Engineer: How does a nanobody grip a surface that mixes exposed hydrophobic side chains with acidic ones, which are costly to strip of water? The target is a thiol-disulfide isomerase/thioredoxin from Burkholderiales.

Target sequence: MPASEPLLIACLCAAWCGTCREYEPLFDSLRSEHPGARFAWVDIEDNDEVLGPIDVENFPTLLIARGDTPLFFGTVMPHLQTLARLVQSAVDGNLPGVREAGLEGMPARIRALPSDGL

Starting nanobody: QVQLQESGGGLVQAGDSLRLSCAASGRTDSLFAVGWFRQAPGKEREFVAGINLRSDRLHYADFVKGRFTISRDNVKNTVYLQMNSLKPEDTAVYYCAAAEKFSLKWKVEKFDYWGQGTQVTVSS

Co-folded model of the target and the binder:
């Protein structure tokens, strides 16, 4: 049986970032293909509490987590194919996980933000 | 290549208000953020308030929320800190600082340019 814990696909971005504005519709286009996952677009300037001790200086930055366990955290090229492959790898259980200090609690803090859709 | 000049400090009584000004000159079009920091004797320099020049968003340290307001005048290249309901614990040298790079954490080491500081002394 695959894991029952839900996937979180979160993009950390800033409103002033042109790359982020171009990426958002690509990010949204994958939402309908993965109805069991939570896709979250997070403006980190408005929601700095989600970062904890992490400082994000490059955008877009992607967090993928299953339940509260981070599976991927990093700056990504703003391409649909890159995102689709990462999300599919997470679904398949093929992401190796992340050990970066300071990520604990970030998935839960993002899930606690108001969501504009499931 | 950016110079910052603070003004407006002085000696006031608890409960009074002061407005600090930070005039910027030089190649100010490269700036991303301006912040106010303060340093009391024997303490580390700490963030007070800041403005992201690209988003116009305002940021405040928890200890000053509701009492201080940051604003700017783009025509004069000046950033202001309105300080109301001053307390003796607000006594410090106040520094204006500017950064060319984005940083959400408002850490001292992220700021590239610093003014000389202006003393604020609040008597009880």
């Amino acid at each position: 049986m695959p894991a029952s814990e839900p996937l979180l696909i979160a993009c950390l971005c800033a409103a002033w970032c042109g790359t982020c504005r171009e990426y958002e519709p690509l990010f949204d286009s994958l939402r309908s293909e993965h109805p069991g996952a939570r896709f979250a677009w997070v403006d980190i300037e408005d929601n700095d509490e989600v970062l904890g001790p992490i400082d994000v200086e490059n955008f877009p930055t992607l967090l993928i987590a299953r339940g509260d366990t981070p599976l991927f955290f990093g700056t990504v090229m703003p391409h649909l194919q890159t995102l689709a492959r990462l999300v599919q790898s997470a679904v398949d259980g093929n992401l190796p996980g992340v050990r970066e200090a300071g990520l604990e609690g970030m998935p839960a803090r993002i899930r606690a933000l108001p969501s504009d859709g499931l | 290549q950016v110079q910052l000049q603070e003004s407006g400090g002085g000696l006031v009584q608890a409960g009074d208000s002061l407005r600090l000004s930070c005039a910027a000159s030089g190649r100010t079009d490269s700036l991303f953020a301006v912040g106010w920091f303060r340093q009391a004797p024997g303490k580390e320099r700490e963030f007070v308030a800041g403005i992201n020049l690209r988003s116009d968003r305002l940021h405040y340290a928890d200890f000053v929320k509701g009492r201080f307001t940051i604003s700017r005048d783009n025509v004069k290249n000046t950033v202001y800190l309105q300080m109301n309901s001053l307390k003796p614990e607000d006594t410090a040298v106040y520094y204006c600082a500017a950064a060319e790079k984005f940083s959400l954490k408002w850490k001292v080491e992220k700021f590239d340019y610093w003014g000389q500081g202006t003393q604020v002394t609040v008597s009880s």

Analyst: The binding effects described here are predictions from modelled interfaces, so neither structures nor outcomes are measured. Numbering runs sequentially along each chain, with no antibody scheme.

The site is mostly loops. At the start, the binder's Phe32, Arg54 and Phe102 lie against target Trp16, while its Asn52, Ser55, Arg57 and His59 hydrogen-bond or pair with target Glu45. Its CDR3 also reaches target Ile44, Asp55, Glu57 and Phe59.

Engineer: With that design as the baseline, what does R54N in CDR2 do?

Analyst: It is predicted to weaken binding. Arg54 rests against target Trp16, and the shorter asparagine may cover the ring less well, though the variant has no reliable pose to confirm this.

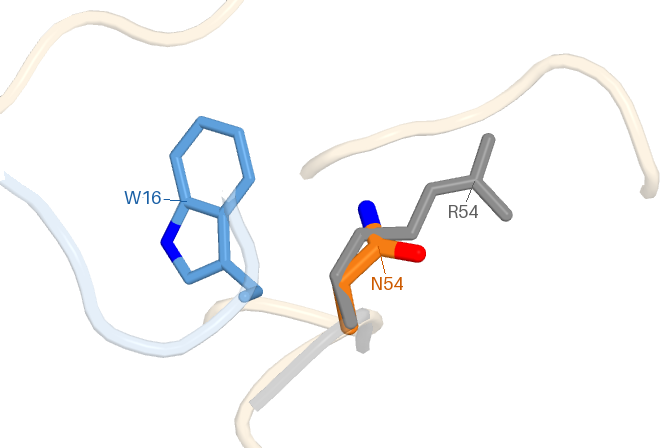
R54N beside target Trp16, with the old side chain gray, the new one orange and the target blue. Throughout, dashed lines are the polar contacts of just the one model drawn; the text goes by what most predictions agree on, which may be fewer bonds.

Engineer: What about F32I in CDR1, with L104H and K110I in CDR3?

Analyst: Predicted binding weakens. In the baseline, these positions meet target Trp16, Ile44 and Glu45, and Lys110 pairs with target Glu57. Isoleucine cannot make that salt bridge, and histidine is more polar than leucine, but the placement is uncertain and no single replacement can be blamed.

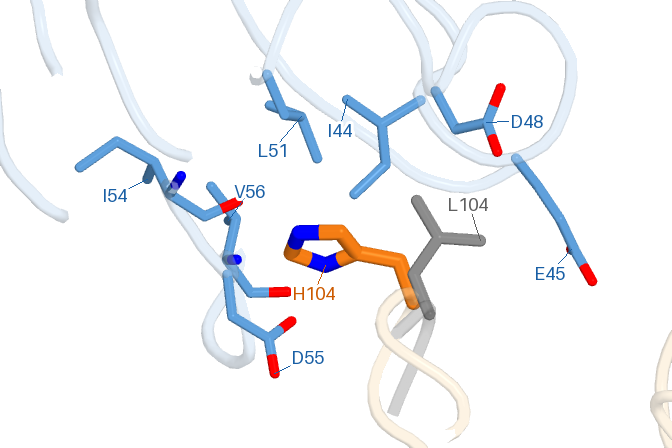
L104H laid onto the earlier pose, near target Ile44, Glu45 and Asp55.

Engineer: And F32Y with S55A and R57T in CDR2?

Analyst: This trial is also predicted to weaken binding. Alanine lacks the hydroxyl that binder Ser55 offers target Glu45, and threonine lacks the charge with which binder Arg57 engages target Asp43, Glu45 and Asp46. Those losses are plausible causes, although the new contacts are unresolved.

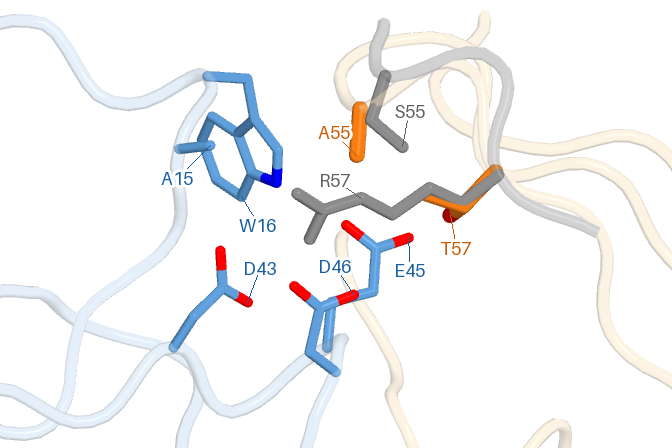
R57T and S55A laid onto the earlier pose, near target Asp43, Glu45 and Asp46.

Engineer: What happens with F102Y in CDR3?

Analyst: It is predicted to strengthen binding greatly, and becomes the baseline. Tyrosine keeps the ring's contacts with target Trp16 and Phe59, adds packing against target Glu45 and Glu57, and hydrogen-bonds to Glu45. Elsewhere, the binder's Leu104 backbone and Lys110 gain bonds to target Asp55, while its Arg57 loses target Asp43 and its His59 and Leu104 stop packing against Glu45. The gain may come from this wider resettling as well as from the hydroxyl.

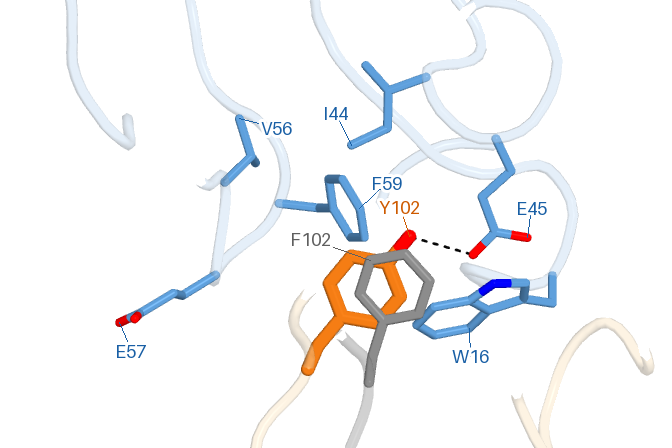
F102Y among target Trp16, Glu45, Glu57 and Phe59.

Engineer: How do R54N, S55E and S103R fare together?

Analyst: Predicted binding falls sharply, with no dependable pose. Binder Ser55 and Ser103 hydrogen-bond to target Glu45 and Asp55 respectively. Glutamate may repel the first acid, and arginine may be too bulky beside the second, while Arg54's cover of target Trp16 is also at stake.

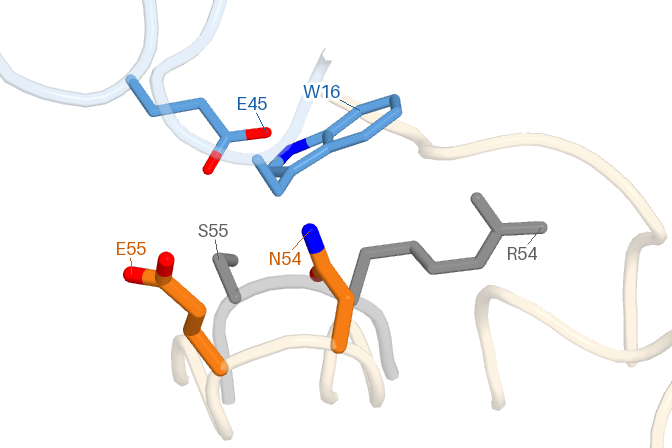
S55E and R54N laid onto the earlier pose, near target Trp16 and Glu45.

Engineer: And R54Y by itself?

Analyst: The prediction is weaker binding. Tyrosine lies against target Trp16 just as arginine does, so the contacts don't explain the decline.

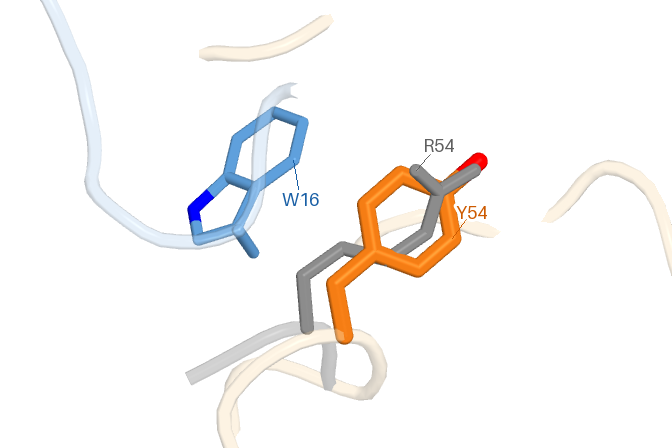
R54Y beside target Trp16.

Engineer: What about Y102F, K105R and K110N, all in CDR3?

Analyst: They are predicted to weaken binding greatly. Phenylalanine gives up the hydrogen bond to target Glu45, and asparagine cannot keep Lys110's salt bridges to target Asp55 and Glu57. Arginine preserves Lys105's charge, but perhaps not its hydrogen bonds to the backbone of target Gly52 and Ile54. Without a trustworthy pose, these remain possibilities.

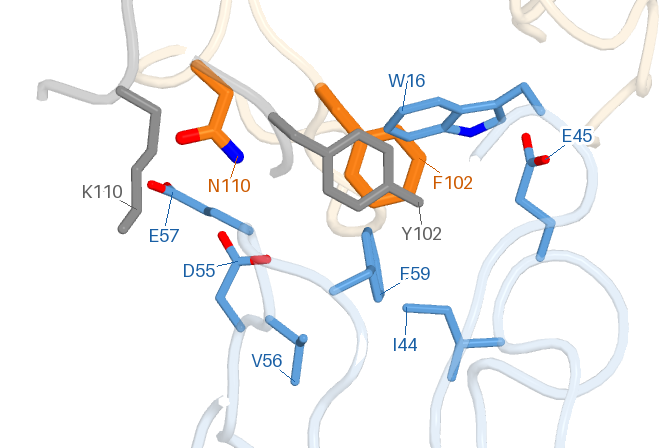
Y102F and K110N near target Glu45, Asp55 and Glu57.

Engineer: What does F32K do alone?

Analyst: It is predicted to weaken binding markedly. Phe32 presses against target Trp16, whereas the lysine finds no stable partner, and binder Tyr102 loses its packing against target Glu57. In this setting, the lost packing probably matters.

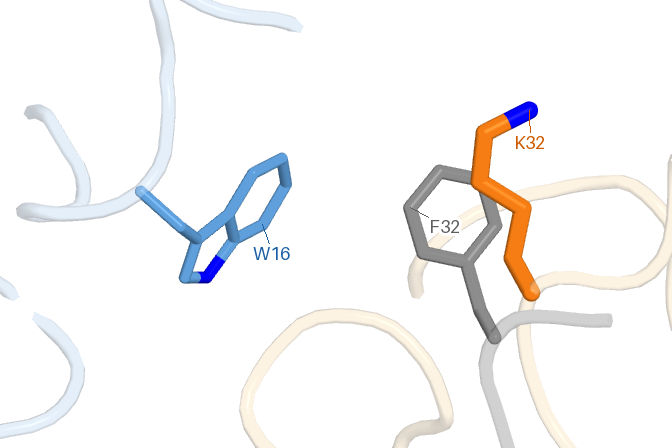
F32K beside target Trp16.

Engineer: Suppose L31I in CDR1 joins R54Y and Y102F.

Analyst: Predicted binding is much weaker, and the pose is unclear. Binder Leu31 has no lasting target contact to lose. R54Y is already unfavorable alone on this baseline, and Y102F removes the hydrogen bond to target Glu45, but their shares can't be separated.

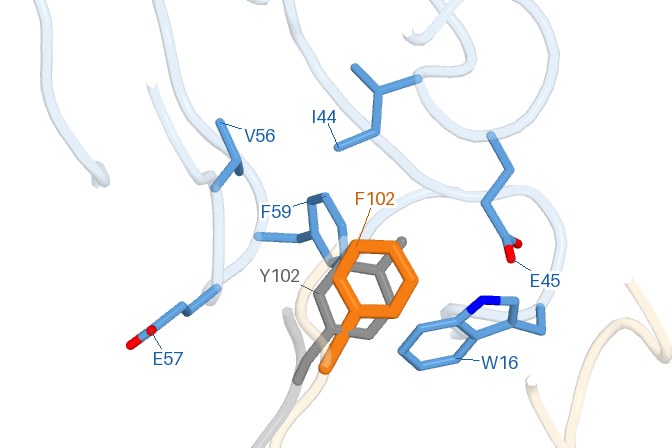
Y102F near target Trp16, Glu45 and Phe59.

Engineer: And Y102D?

Analyst: That replacement is predicted to weaken binding greatly. No reliable placement emerges, but it likely costs the ring's packing against target Trp16 and Phe59 while bringing a negative charge near target Glu45 and Glu57.

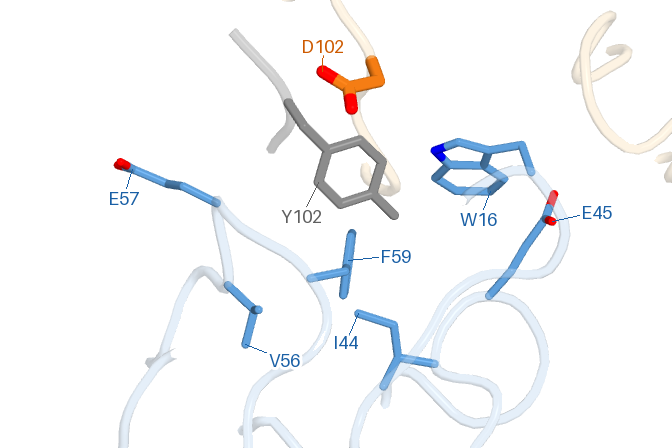
Y102D near target Trp16, Glu45, Glu57 and Phe59.

Engineer: How about R54K, Y102I and L104I?

Analyst: A large loss of binding is predicted. Lysine keeps Arg54's charge and both isoleucines are hydrophobic, so shape may be the issue. A branched chain cannot mimic Tyr102's flat ring, and may fit target Ile44 differently from Leu104. The variant's own contacts are uncertain.

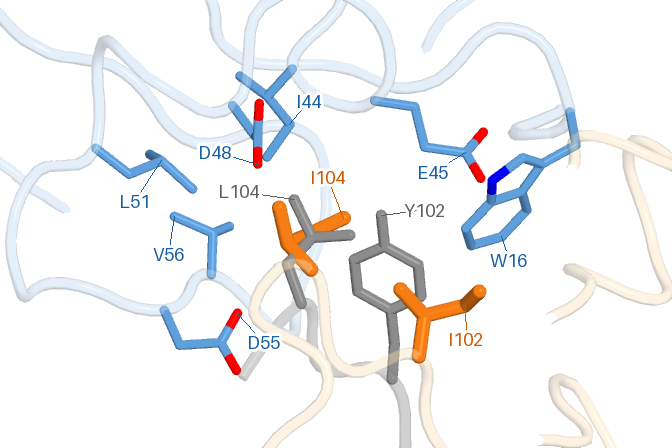
L104I and Y102I near target Trp16, Ile44 and Glu45.

Engineer: What comes of F32K, N52Q and R54Y together?

Analyst: The trio is predicted to strengthen binding, and all three enter the baseline. Binder Tyr54 takes over arginine's contact with target Trp16, Lys32 loses phenylalanine's, and Gln52 in CDR2 drops what had become a marginal contact with target Glu45. None of that explains the gain. F32K and R54Y are each unfavorable alone, so their effects seem to depend on context, and N52Q has no separate trial to earn it the credit.

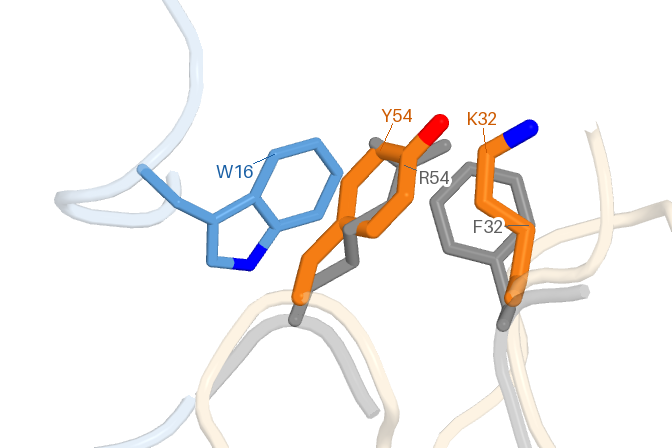
R54Y and F32K beside target Trp16.

Engineer: From there, what does Y102G do?

Analyst: Binding is predicted to weaken greatly, with no settled pose. Glycine removes the whole side chain that contacts target Trp16, Glu45 and Phe59, and may also loosen CDR3.

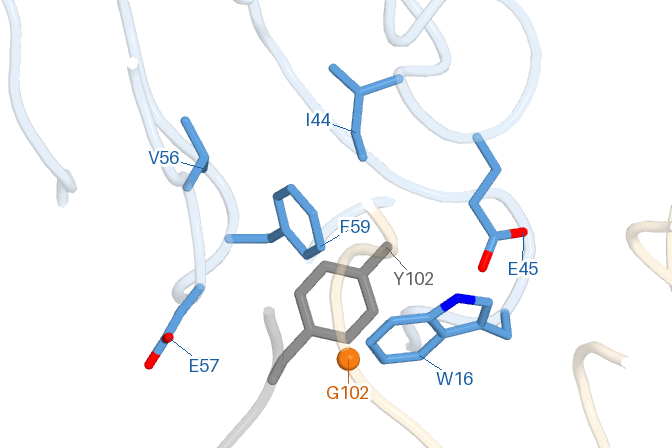
Y102G near target Trp16, Glu45 and Phe59.

Engineer: And Y54W, Y102A and S103T?

Analyst: Predicted binding again drops steeply. Alanine cannot fill the space of Tyr102's ring, which fits the glycine result. Tryptophan adds bulk by target Trp16 and threonine adds a methyl by target Asp55, but an unresolved pose leaves their roles open.

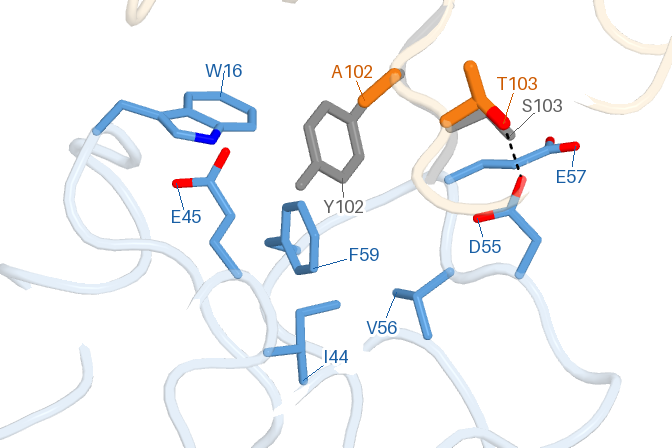
Y102A and S103T near target Trp16, Asp55 and Phe59.

Engineer: What about S103I alone?

Analyst: It is predicted to weaken binding greatly. Binder Ser103 hydrogen-bonds to target Asp55, which isoleucine's side chain cannot do. Although the variant can't be placed reliably, a small polar residue seems to suit this spot, consistent with the arginine and threonine trials.

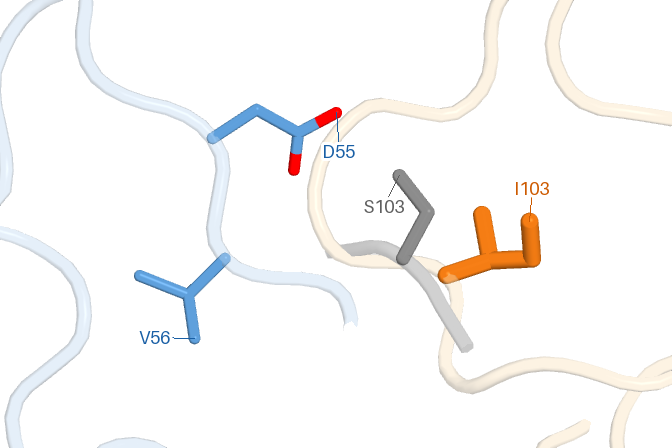
S103I beside target Asp55 and Val56.

Engineer: What happens with V34M in CDR1, plus Y54M and Y102F?

Analyst: They are predicted to strengthen binding, and all three carry forward. Binder Met54 keeps the contact with target Trp16, and Lys32 now packs there too. Phe102 still meets target Trp16, Glu45 and Phe59 without the hydrogen bond, so the hydroxyl appears dispensable here. Position 34 has no persistent target contact before or after. Better packing around Trp16 may explain the gain, but no replacement is isolated.

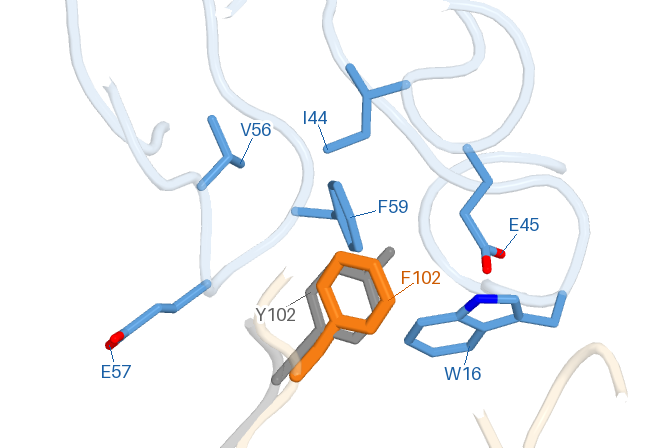
Y102F among target Trp16, Glu45 and Phe59.

Engineer: Which design is best overall?

Analyst: This last one, with a confidently modelled interface and far stronger predicted binding than the start. It carries F32K, V34M, N52Q and R54M, with position 102 back to phenylalanine.

Final nanobody: QVQLQESGGGLVQAGDSLRLSCAASGRTDSLKAMGWFRQAPGKEREFVAGIQLMSDRLHYADFVKGRFTISRDNVKNTVYLQMNSLKPEDTAVYYCAAAEKFSLKWKVEKFDYWGQGTQVTVSS

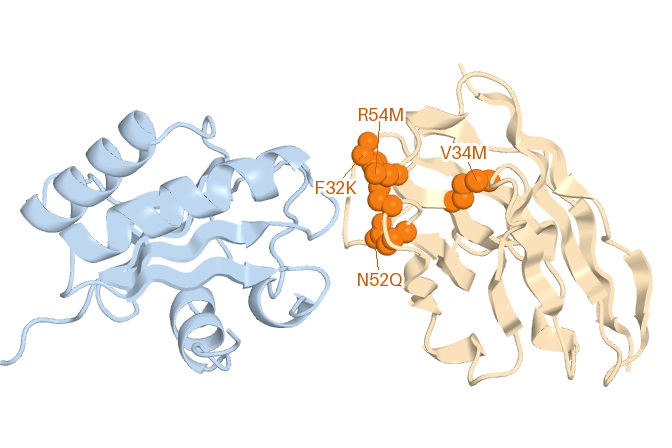
The whole final complex, with the target pale blue, the binder pale orange and side chains that differ from the start as orange spheres.

Engineer: So what does this target want from a binder?

Analyst: The predictions favor an aromatic ring at binder position 102, against target Trp16, Glu45 and Phe59, with tyrosine or phenylalanine preferred according to context. Binder positions 32 and 54 add packing on Trp16. Lysine and methionine serve there in the best design, but these positions are best judged in combination.

For the acids, the predictions favor keeping binder Ser55 and Arg57 at target Glu45, with Arg57 also reaching Asp46, binder Ser103 at target Asp55, and Lys110 bridging target Asp55 and Glu57. Binder Leu104 covers target Ile44, and Lys105 bonds to the target's Gly52 backbone. Of these, only Ser103 is tested alone.

The predictions disfavor small, acidic or branched residues at binder position 102, a bulky hydrophobic residue at 103 and, less certainly, removing the hydroxyls and positive charges that face the target's acids.